Client: The target is a DUF192 domain-containing protein from Actinomycetes: MARWENGAGVLYGAEGGIPLEIAASYRARARGLLGRDGIDGALLLTPASGVHTFRMRFAIDVAYLSRDLTVLAVRTMRPGRLGLPRLRARHVLETEAGAMARWGVRPGLRLGVEVSG

The starting nanobody, numbered sequentially along its chain, is: QVQLVESGGGLVQAGGSLRLSCAASGFTISNYAMAWFRRAPGKEREFVAAIFVGGGDTYYADSVKGRFTISRDHAKNTVSLQMNSLRPEDTAVYYCAAFRNIGDARVFLPELTYWGQGTRVTVSA

Here is the predicted structure of the unmutated complex.
Amino acid sequence: MARWENGAGVLYGAEGGIPLEIAASYRARARGLLGRDGIDGALLLTPASGVHTFRMRFAIDVAYLSRDLTVLAVRTMRPGRLGLPRLRARHVLETEAGAMARWGVRPGLRLGVEVSG
Amino acid sequence: QVQLVESGGGLVQAGGSLRLSCAASGFTISNYAMAWFRRAPGKEREFVAAIFVGGGDTYYADSVKGRFTISRDHAKNTVSLQMNSLRPEDTAVYYCAAFRNIGDARVFLPELTYWGQGTRVTVSA
């Protein structure tokens, strides 16, 4: 089973290629999007079963992904919220709020990741 | 065996107070983020309050800030929710939960999350 590493990539399976950041280390997952005012593409947090938005500065869309990157659920989260973890989730995808609707990221969609480098 | 058992629920008049308690057995709460969620009839579970590992940072849903206080007692291995100035909209089943979280990291791990069975709180007008 391949291990995920921090890095960059492209998210596909939705509308076109979406620039992707990958946070796989403990430190990268602990930080997430803290300290930022937005994100242009998406952040993949892996492994993860849920997230919280305490101390975040902007609202995000959160997709819970199964082991094979199938979207289980999508939620919009304002800062200061604790999201309910999902038993089947193995990855969490984060974008700016509204982006998942615009890109067609919805339950049932199977996403793909192309890792750079 | 691992268990979370809530107690302290009941019927209370608006403006009143209740203190919920959650006793953990089979694991030590000091290594977990502890939280309270609630589910009102016909609604999804919603976040109420959390207390994190380490410095014990606390977080609250906007609807309960200033009225509810989460605390923990490491010696008794319990977490509590003091609920003051109760309103009818606080009526719900309240669940204690333990999340595997190291520090106040943004993510929860896909490992075991423990839930209690819930305790009912009814706030009459």
């Amino acid at each position: 089973m391949a291990r995920w590493e921090n890095g960059a990539g492209v998210l596909y399976g939705a509308e076109g290629g979406i620039p992707l950041e990958i946070a796989a280390s403990y430190r990268a997952r602990a930080r997430g999007l803290l300290g930022r005012d937005g994100i242009d593409g998406a952040l993949l947090l892996t492994p993860a079963s849920g997230v919280h938005t305490f101390r975040m500065r902007f609202a995000i869309d959160v997709a819970y992904l199964s082991r094979d990157l199938t979207v289980l659920a999508v939620r919009t989260m304002r800062p200061g919220r604790l999201g309910l973890p999902r038993l089947r989730a193995r990855h969490v995808l984060e974008t700016e709020a509204g982006a998942m609707a615009r890109w067609g990221v919805r339950p049932g969609l199977r996403l793909g990741v192309e890792v750079s480098g | 065996q691992v268990q979370l058992v809530e107690s302290g629920g009941g019927l209370v008049q608006a403006g009143g107070s209740l203190r919920l308690s959650c006793a953990a057995s089979g694991f030590t709460i000091s290594n977990y983020a502890m939280a309270w969620f609630r589910r009102a009839p016909g609604k999804e579970r919603e976040f109420v309050a959390a207390i994190f590992v380490g410095g014990g940072d606390t977080y609250y849903a906007d609807s309960v800030k200033g009225r509810f206080t989460i605390s923990r007692d490491h010696a008794k291995n319990t977490v509590s929710l003091q609920m003051n100035s109760l309103r009818p909209e606080d009526t719900a089943v309240y669940y204690c939960a333990a999340f595997r979280n190291i520090g106040d990291a943004r993510v929860f791990l896909p490992e075991l999350t423990y839930w209690g069975q819930g305790t009912r709180v009814t706030v009459s007008a």

Consultant: All structures and binding effects discussed here are predicted by computation, not measured.

Client: What does V107I in the binder's CDR3 do?

Consultant: Predicted affinity is about the same, so V107 stays. Valine rests against target R29, L45 and A48. Isoleucine offers similar branched, hydrophobic chemistry, but the model cannot place it reliably.

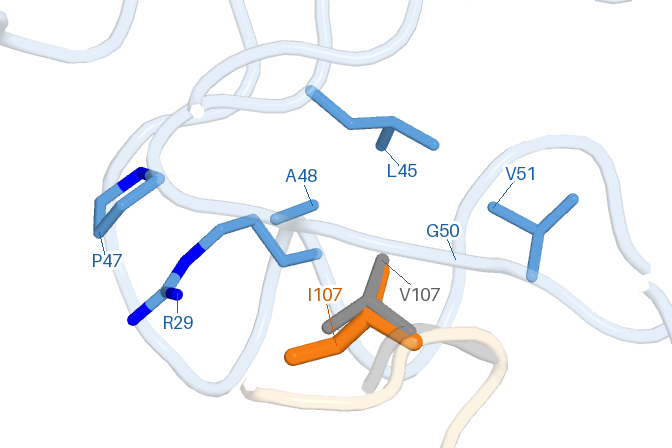
V107I near target R29, L45 and A48, with the old side chain gray, the new one orange and target residues blue. Here and below, any dashes link polar atoms that lie close in one sampled model; only those that persist from model to model count as bonds in the text.

Client: And L109Q, in the same loop?

Consultant: The predicted effect is neutral, and L109 remains. The leucine only grazes target R29 and S49, so there may be little to lose. Glutamine's contacts are uncertain.

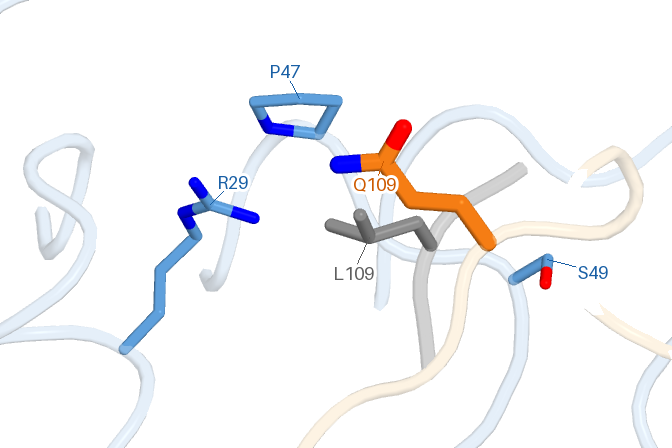
L109Q with target R29, P47 and S49.

Client: What about V107Y together with L109D?

Consultant: Predicted affinity holds level, and neither is kept. Tyrosine retains target R29 and A48 while trading L45 for Y26 and A30, and aspartate just brushes target S49. Binder D104 also gains a salt bridge to target R55, but the rearrangement brings no net advantage.

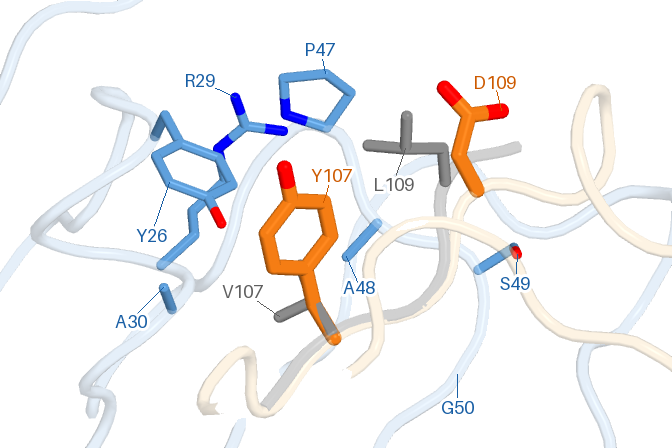
V107Y and L109D with target Y26, R29, A30, A48 and S49.

Client: How does I102W, earlier in CDR3, fare?

Consultant: It ties with the working design in silico, so I102 stays. Both side chains lie against Y26 on a target helix, and the larger ring finds no additional partner. The bridge from binder D104 to target R55 appears here too, without evident benefit.

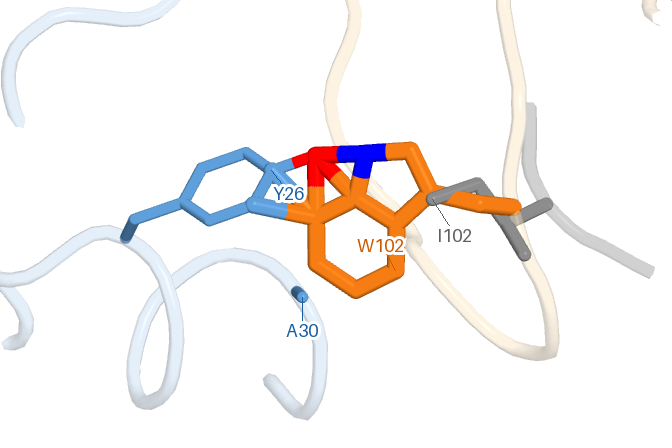
I102W beside target Y26 and A30, with the old binder laid onto the new pose.

Client: What happens with R106T in CDR3?

Consultant: Predicted affinity falls, so R106 is retained. The arginine makes backbone hydrogen bonds with target A30 and H52, lies against L34 and M56, and forms a salt bridge with E94. Threonine has no dependable pose, but a short, uncharged side chain presumably cannot replace that reach and charge.

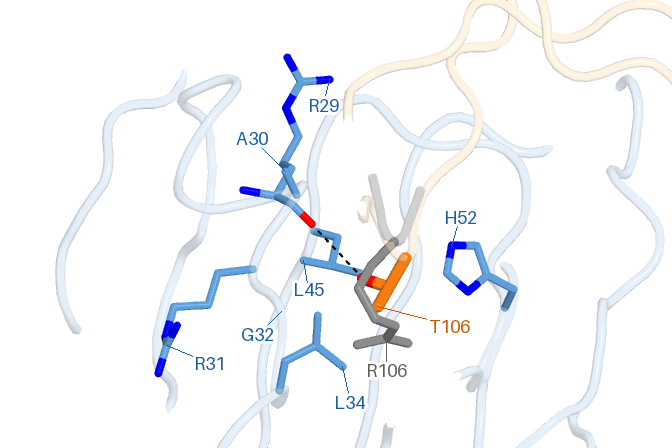
R106T with target A30, L34 and H52.

Client: And P110T, further along the loop?

Consultant: Predicted affinity rises, and this becomes the working design. Proline simply rests on target S49. Threonine hydrogen-bonds to S49 through both backbone and side chain, bonds to the target's R86 backbone and touches L87. Its hydroxyl and backbone NH, which proline lacks, probably suit these polar loop groups. Nearby, binder L109 settles against target A48, while binder F108 loses a backbone bond to target S49.

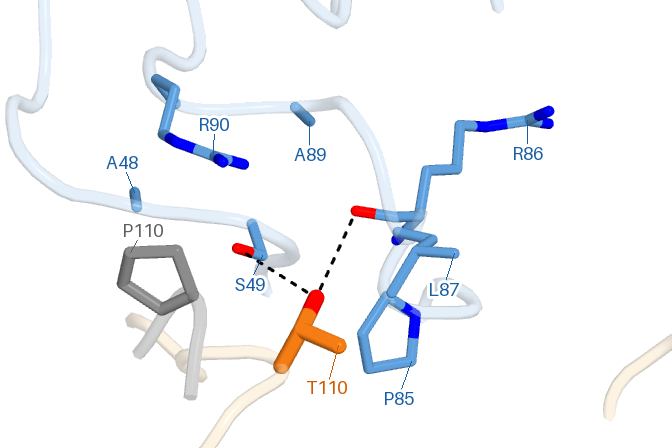
P110T with target S49, R86 and L87.

Client: From there, what do F108D and T110L do?

Consultant: The design underperforms in silico, and both are dropped. Binder F108 sits among target G50, V51, H52, L82 and P85, largely nonpolar surroundings that likely disfavor a charge, and leucine lacks T110's hydroxyl. The new pose is uncertain, and neither substitution can be blamed alone.

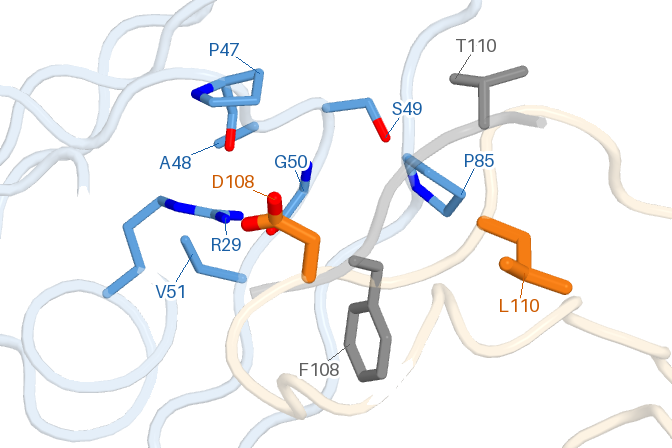
F108D and T110L with target S49, G50, V51 and P85.

Client: How about F108L with L109N?

Consultant: Predicted affinity barely moves, so the working design stands. Leucine preserves the backbone bonds to target S49 and G50 and the ring's packing partners except H52, suggesting that another hydrophobic residue can serve here. Asparagine gives up target P47 and A48, and binder T110 loses its bonds to target S49. New framework contacts with target G83 and R81 may compensate.

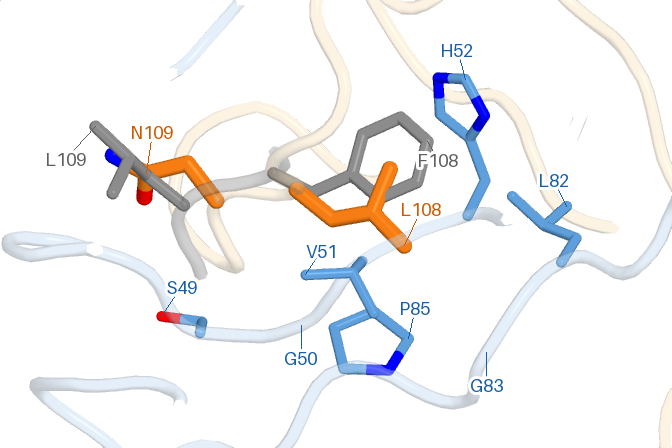
F108L and L109N with target S49, G50, V51, H52 and L82.

Client: What does R106Y give?

Consultant: The predicted effect is negative, and arginine stays. Tyrosine cannot be placed with confidence. Since both a small and a bulky neutral residue fall short, arginine's flexible reach and its charge pairing with target E94 probably matter more than size.

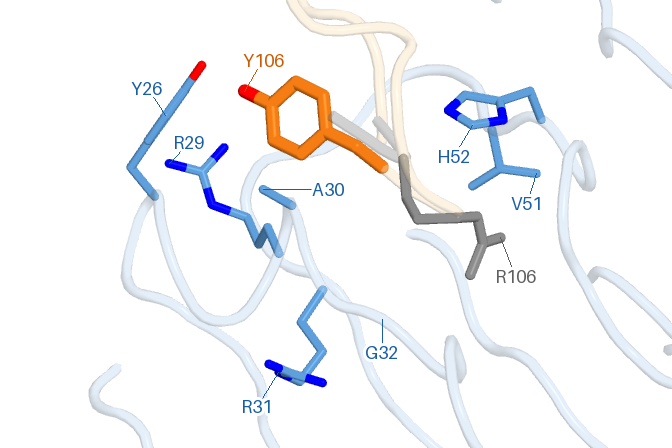
R106Y with target A30, R31 and H52.

Client: And L109Y?

Consultant: Predicted affinity is essentially unchanged, so leucine remains. Tyrosine keeps contact with target P47 and A48 and adds hydrogen bonds to R29 and the P47 backbone. However, binder T110 loses its side-chain bonds to target S49 and R86, which may cancel the gain.

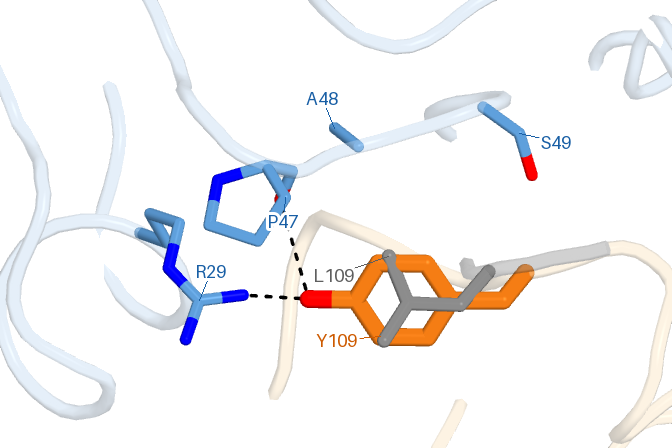
L109Y with target R29, P47, A48 and S49.

Client: What about A50G in CDR2 with F99R in CDR3?

Consultant: Predicted affinity falls sharply, and neither is carried forward. Binder A50 only skims target L82, whereas binder F99 presses against target L82 and P85. Putting a charge on that hydrophobic patch is a plausible cause, but glycine could also loosen the nanobody, and there is no reliable pose to consult.

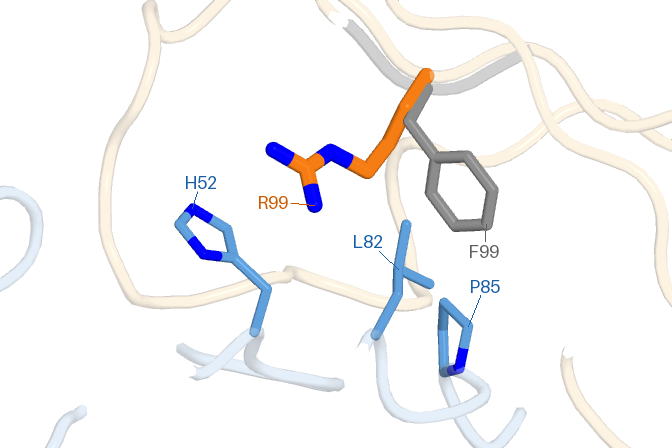
F99R near target H52, L82 and P85, with the variant laid onto the earlier design's pose.

Client: How do G103W and A105S in CDR3 compare?

Consultant: The pair outperforms the working design in silico, and both are adopted. G103 has no lasting contact, and tryptophan only brushes target R55. Serine, like alanine, touches target A30 and bonds to H52 through its backbone. The framework gains contact with target G83 and R81, while binder F52 leaves target H52 and the D104 bridge disappears. These contacts do not clearly explain the improvement.

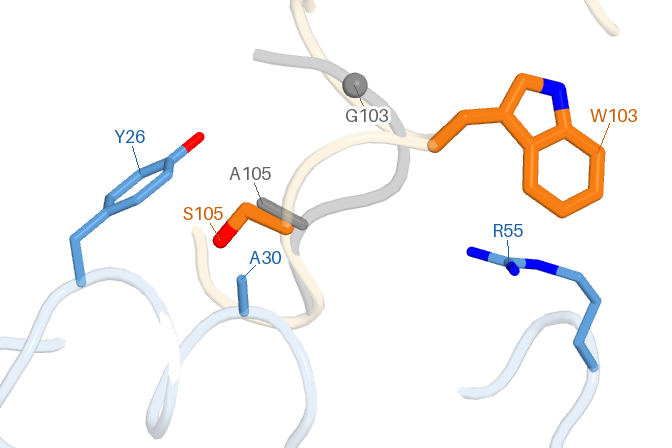
G103W and A105S with target Y26, A30 and R55.

Client: What is the effect of F108P?

Consultant: Predicted affinity is far lower, so F108 stays. Its backbone pairs with target S49 and G50, and its ring meets V51, L82 and P85. The variant's pose is unresolved, but proline has no backbone NH and restricts the chain, so it probably disrupts both pairing and packing.

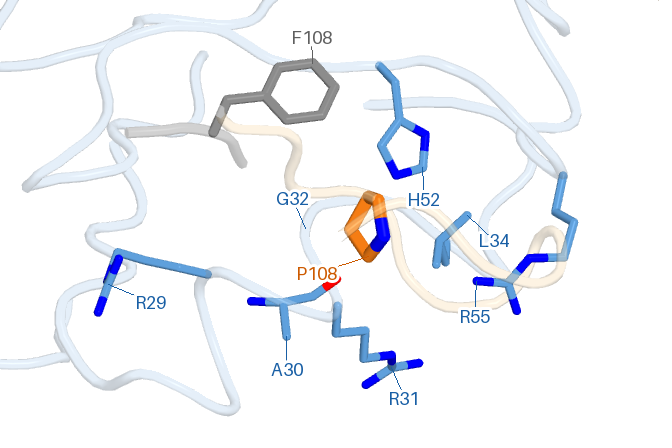
F108P with target R29, A30, L34 and H52, with the variant laid onto the earlier design's pose.

Client: And A33L in CDR1 with D104Q in CDR3?

Consultant: The predicted effect is positive, and both join the working design. Alanine has no steady partner, while leucine reaches target F54, plausibly extending the hydrophobic cover of that ring. Binder position 104 stays peripheral, shifting from faint contact with target Y26 and A30 to A30, H52 and R55. Binder F108 loses target P85. The credit belongs to the pair.

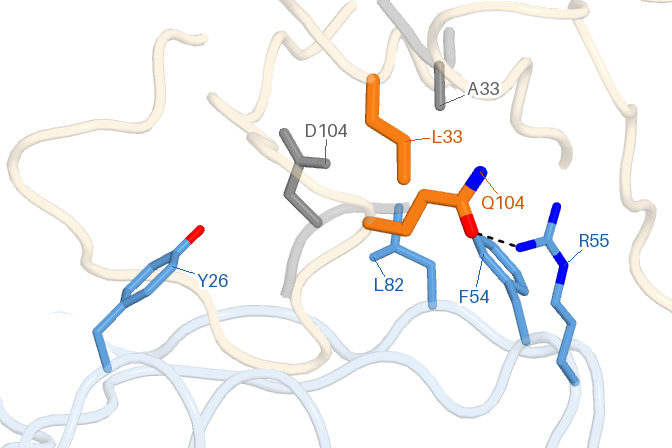
A33L and D104Q with target Y26, F54, R55 and L82.

Client: What does G55S in the binder's CDR2 do?

Consultant: Predicted affinity is higher, and serine is kept. Neither residue touches the target consistently, so the effect is probably indirect, perhaps through a less flexible loop. Elsewhere, binder L33 reaches target L82, and hydrogen bonds form from binder Q104's backbone to target H52 and from binder T110 to target S49.

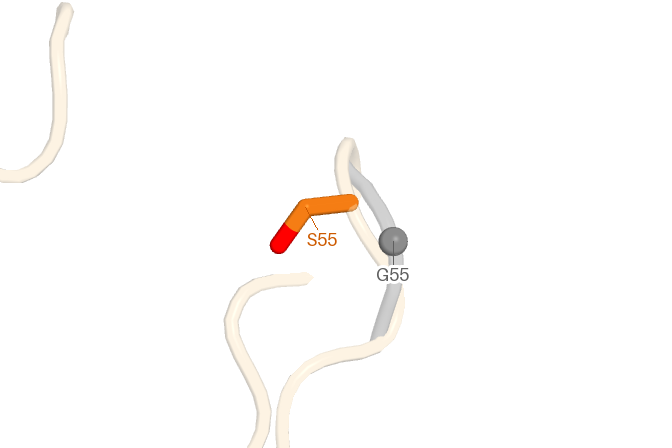
G55S, with no target residue close enough to be drawn.

Client: How does V107P fare?

Consultant: It underperforms by a wide margin in silico, so valine stays. Proline keeps target R29 but loses L45 and A48, and binder R106 slips off target R31. The tyrosine design also loses L45 without penalty, so the likelier causes are the missing A48 contact or proline's constraint between two backbone-bonded neighbors.

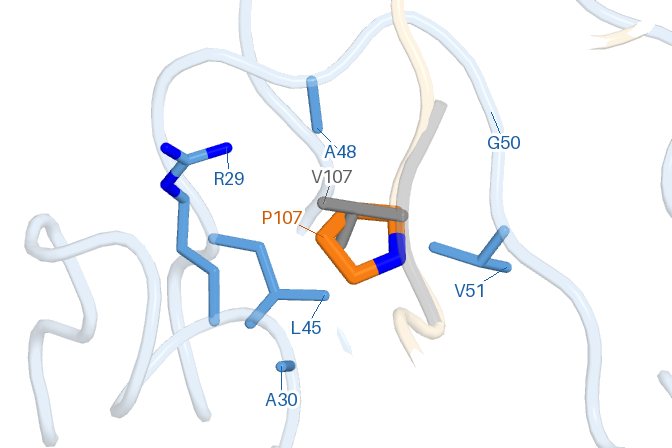
V107P with target R29, L45 and A48.

Client: Which design ranks highest overall?

Consultant: The one carrying A33L, G55S, G103W, D104Q, A105S and P110T, whose predicted affinity is far higher than the starting design's: QVQLVESGGGLVQAGGSLRLSCAASGFTISNYLMAWFRRAPGKEREFVAAIFVGSGDTYYADSVKGRFTISRDHAKNTVSLQMNSLRPEDTAVYYCAAFRNIWQSRVFLTELTYWGQGTRVTVSA

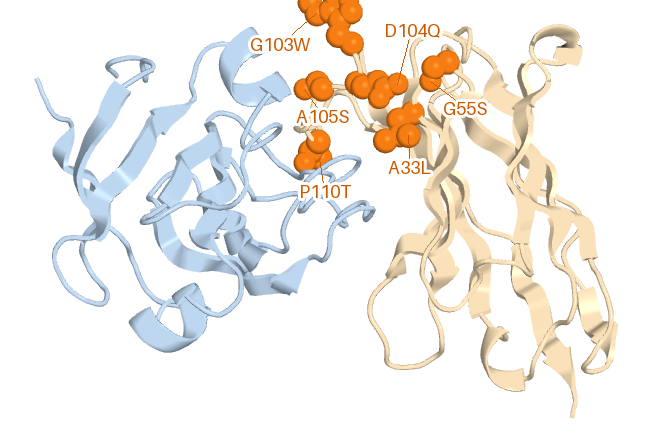
The whole final complex, with the target pale blue, the binder pale orange and side chains that differ from the start as orange spheres.

Client: What does this target want from a binder?

Consultant: In this confidently modelled interface, the predictions favor a CDR3 whose backbone pairs with target A30, H52, S49 and G50. Along that loop, they favor arginine at 106 for target E94, an uncharged packing residue such as valine at 107, a hydrophobic one at 108, and threonine at 110 for hydrogen bonds to target S49 and R86. Binder position 109 is tolerant, and 102 accepts either isoleucine or tryptophan.

They also favor hydrophobic cover for target F54, L82, L84 and P85, supplied by binder residues including L33, F37, F47, F52, Y59, F99 and W115. Alongside, binder E44 forms salt bridges with target R75 and R86, and binder D62 with target R81. The binder's S55 appears to help indirectly, while W103 with S105, and L33 with Q104, are supported only as pairs.

The predictions argue against proline at binder 107 or 108 and against replacing R106. Charges at binder 99 or 108 also look unfavorable, though that evidence comes from paired substitutions.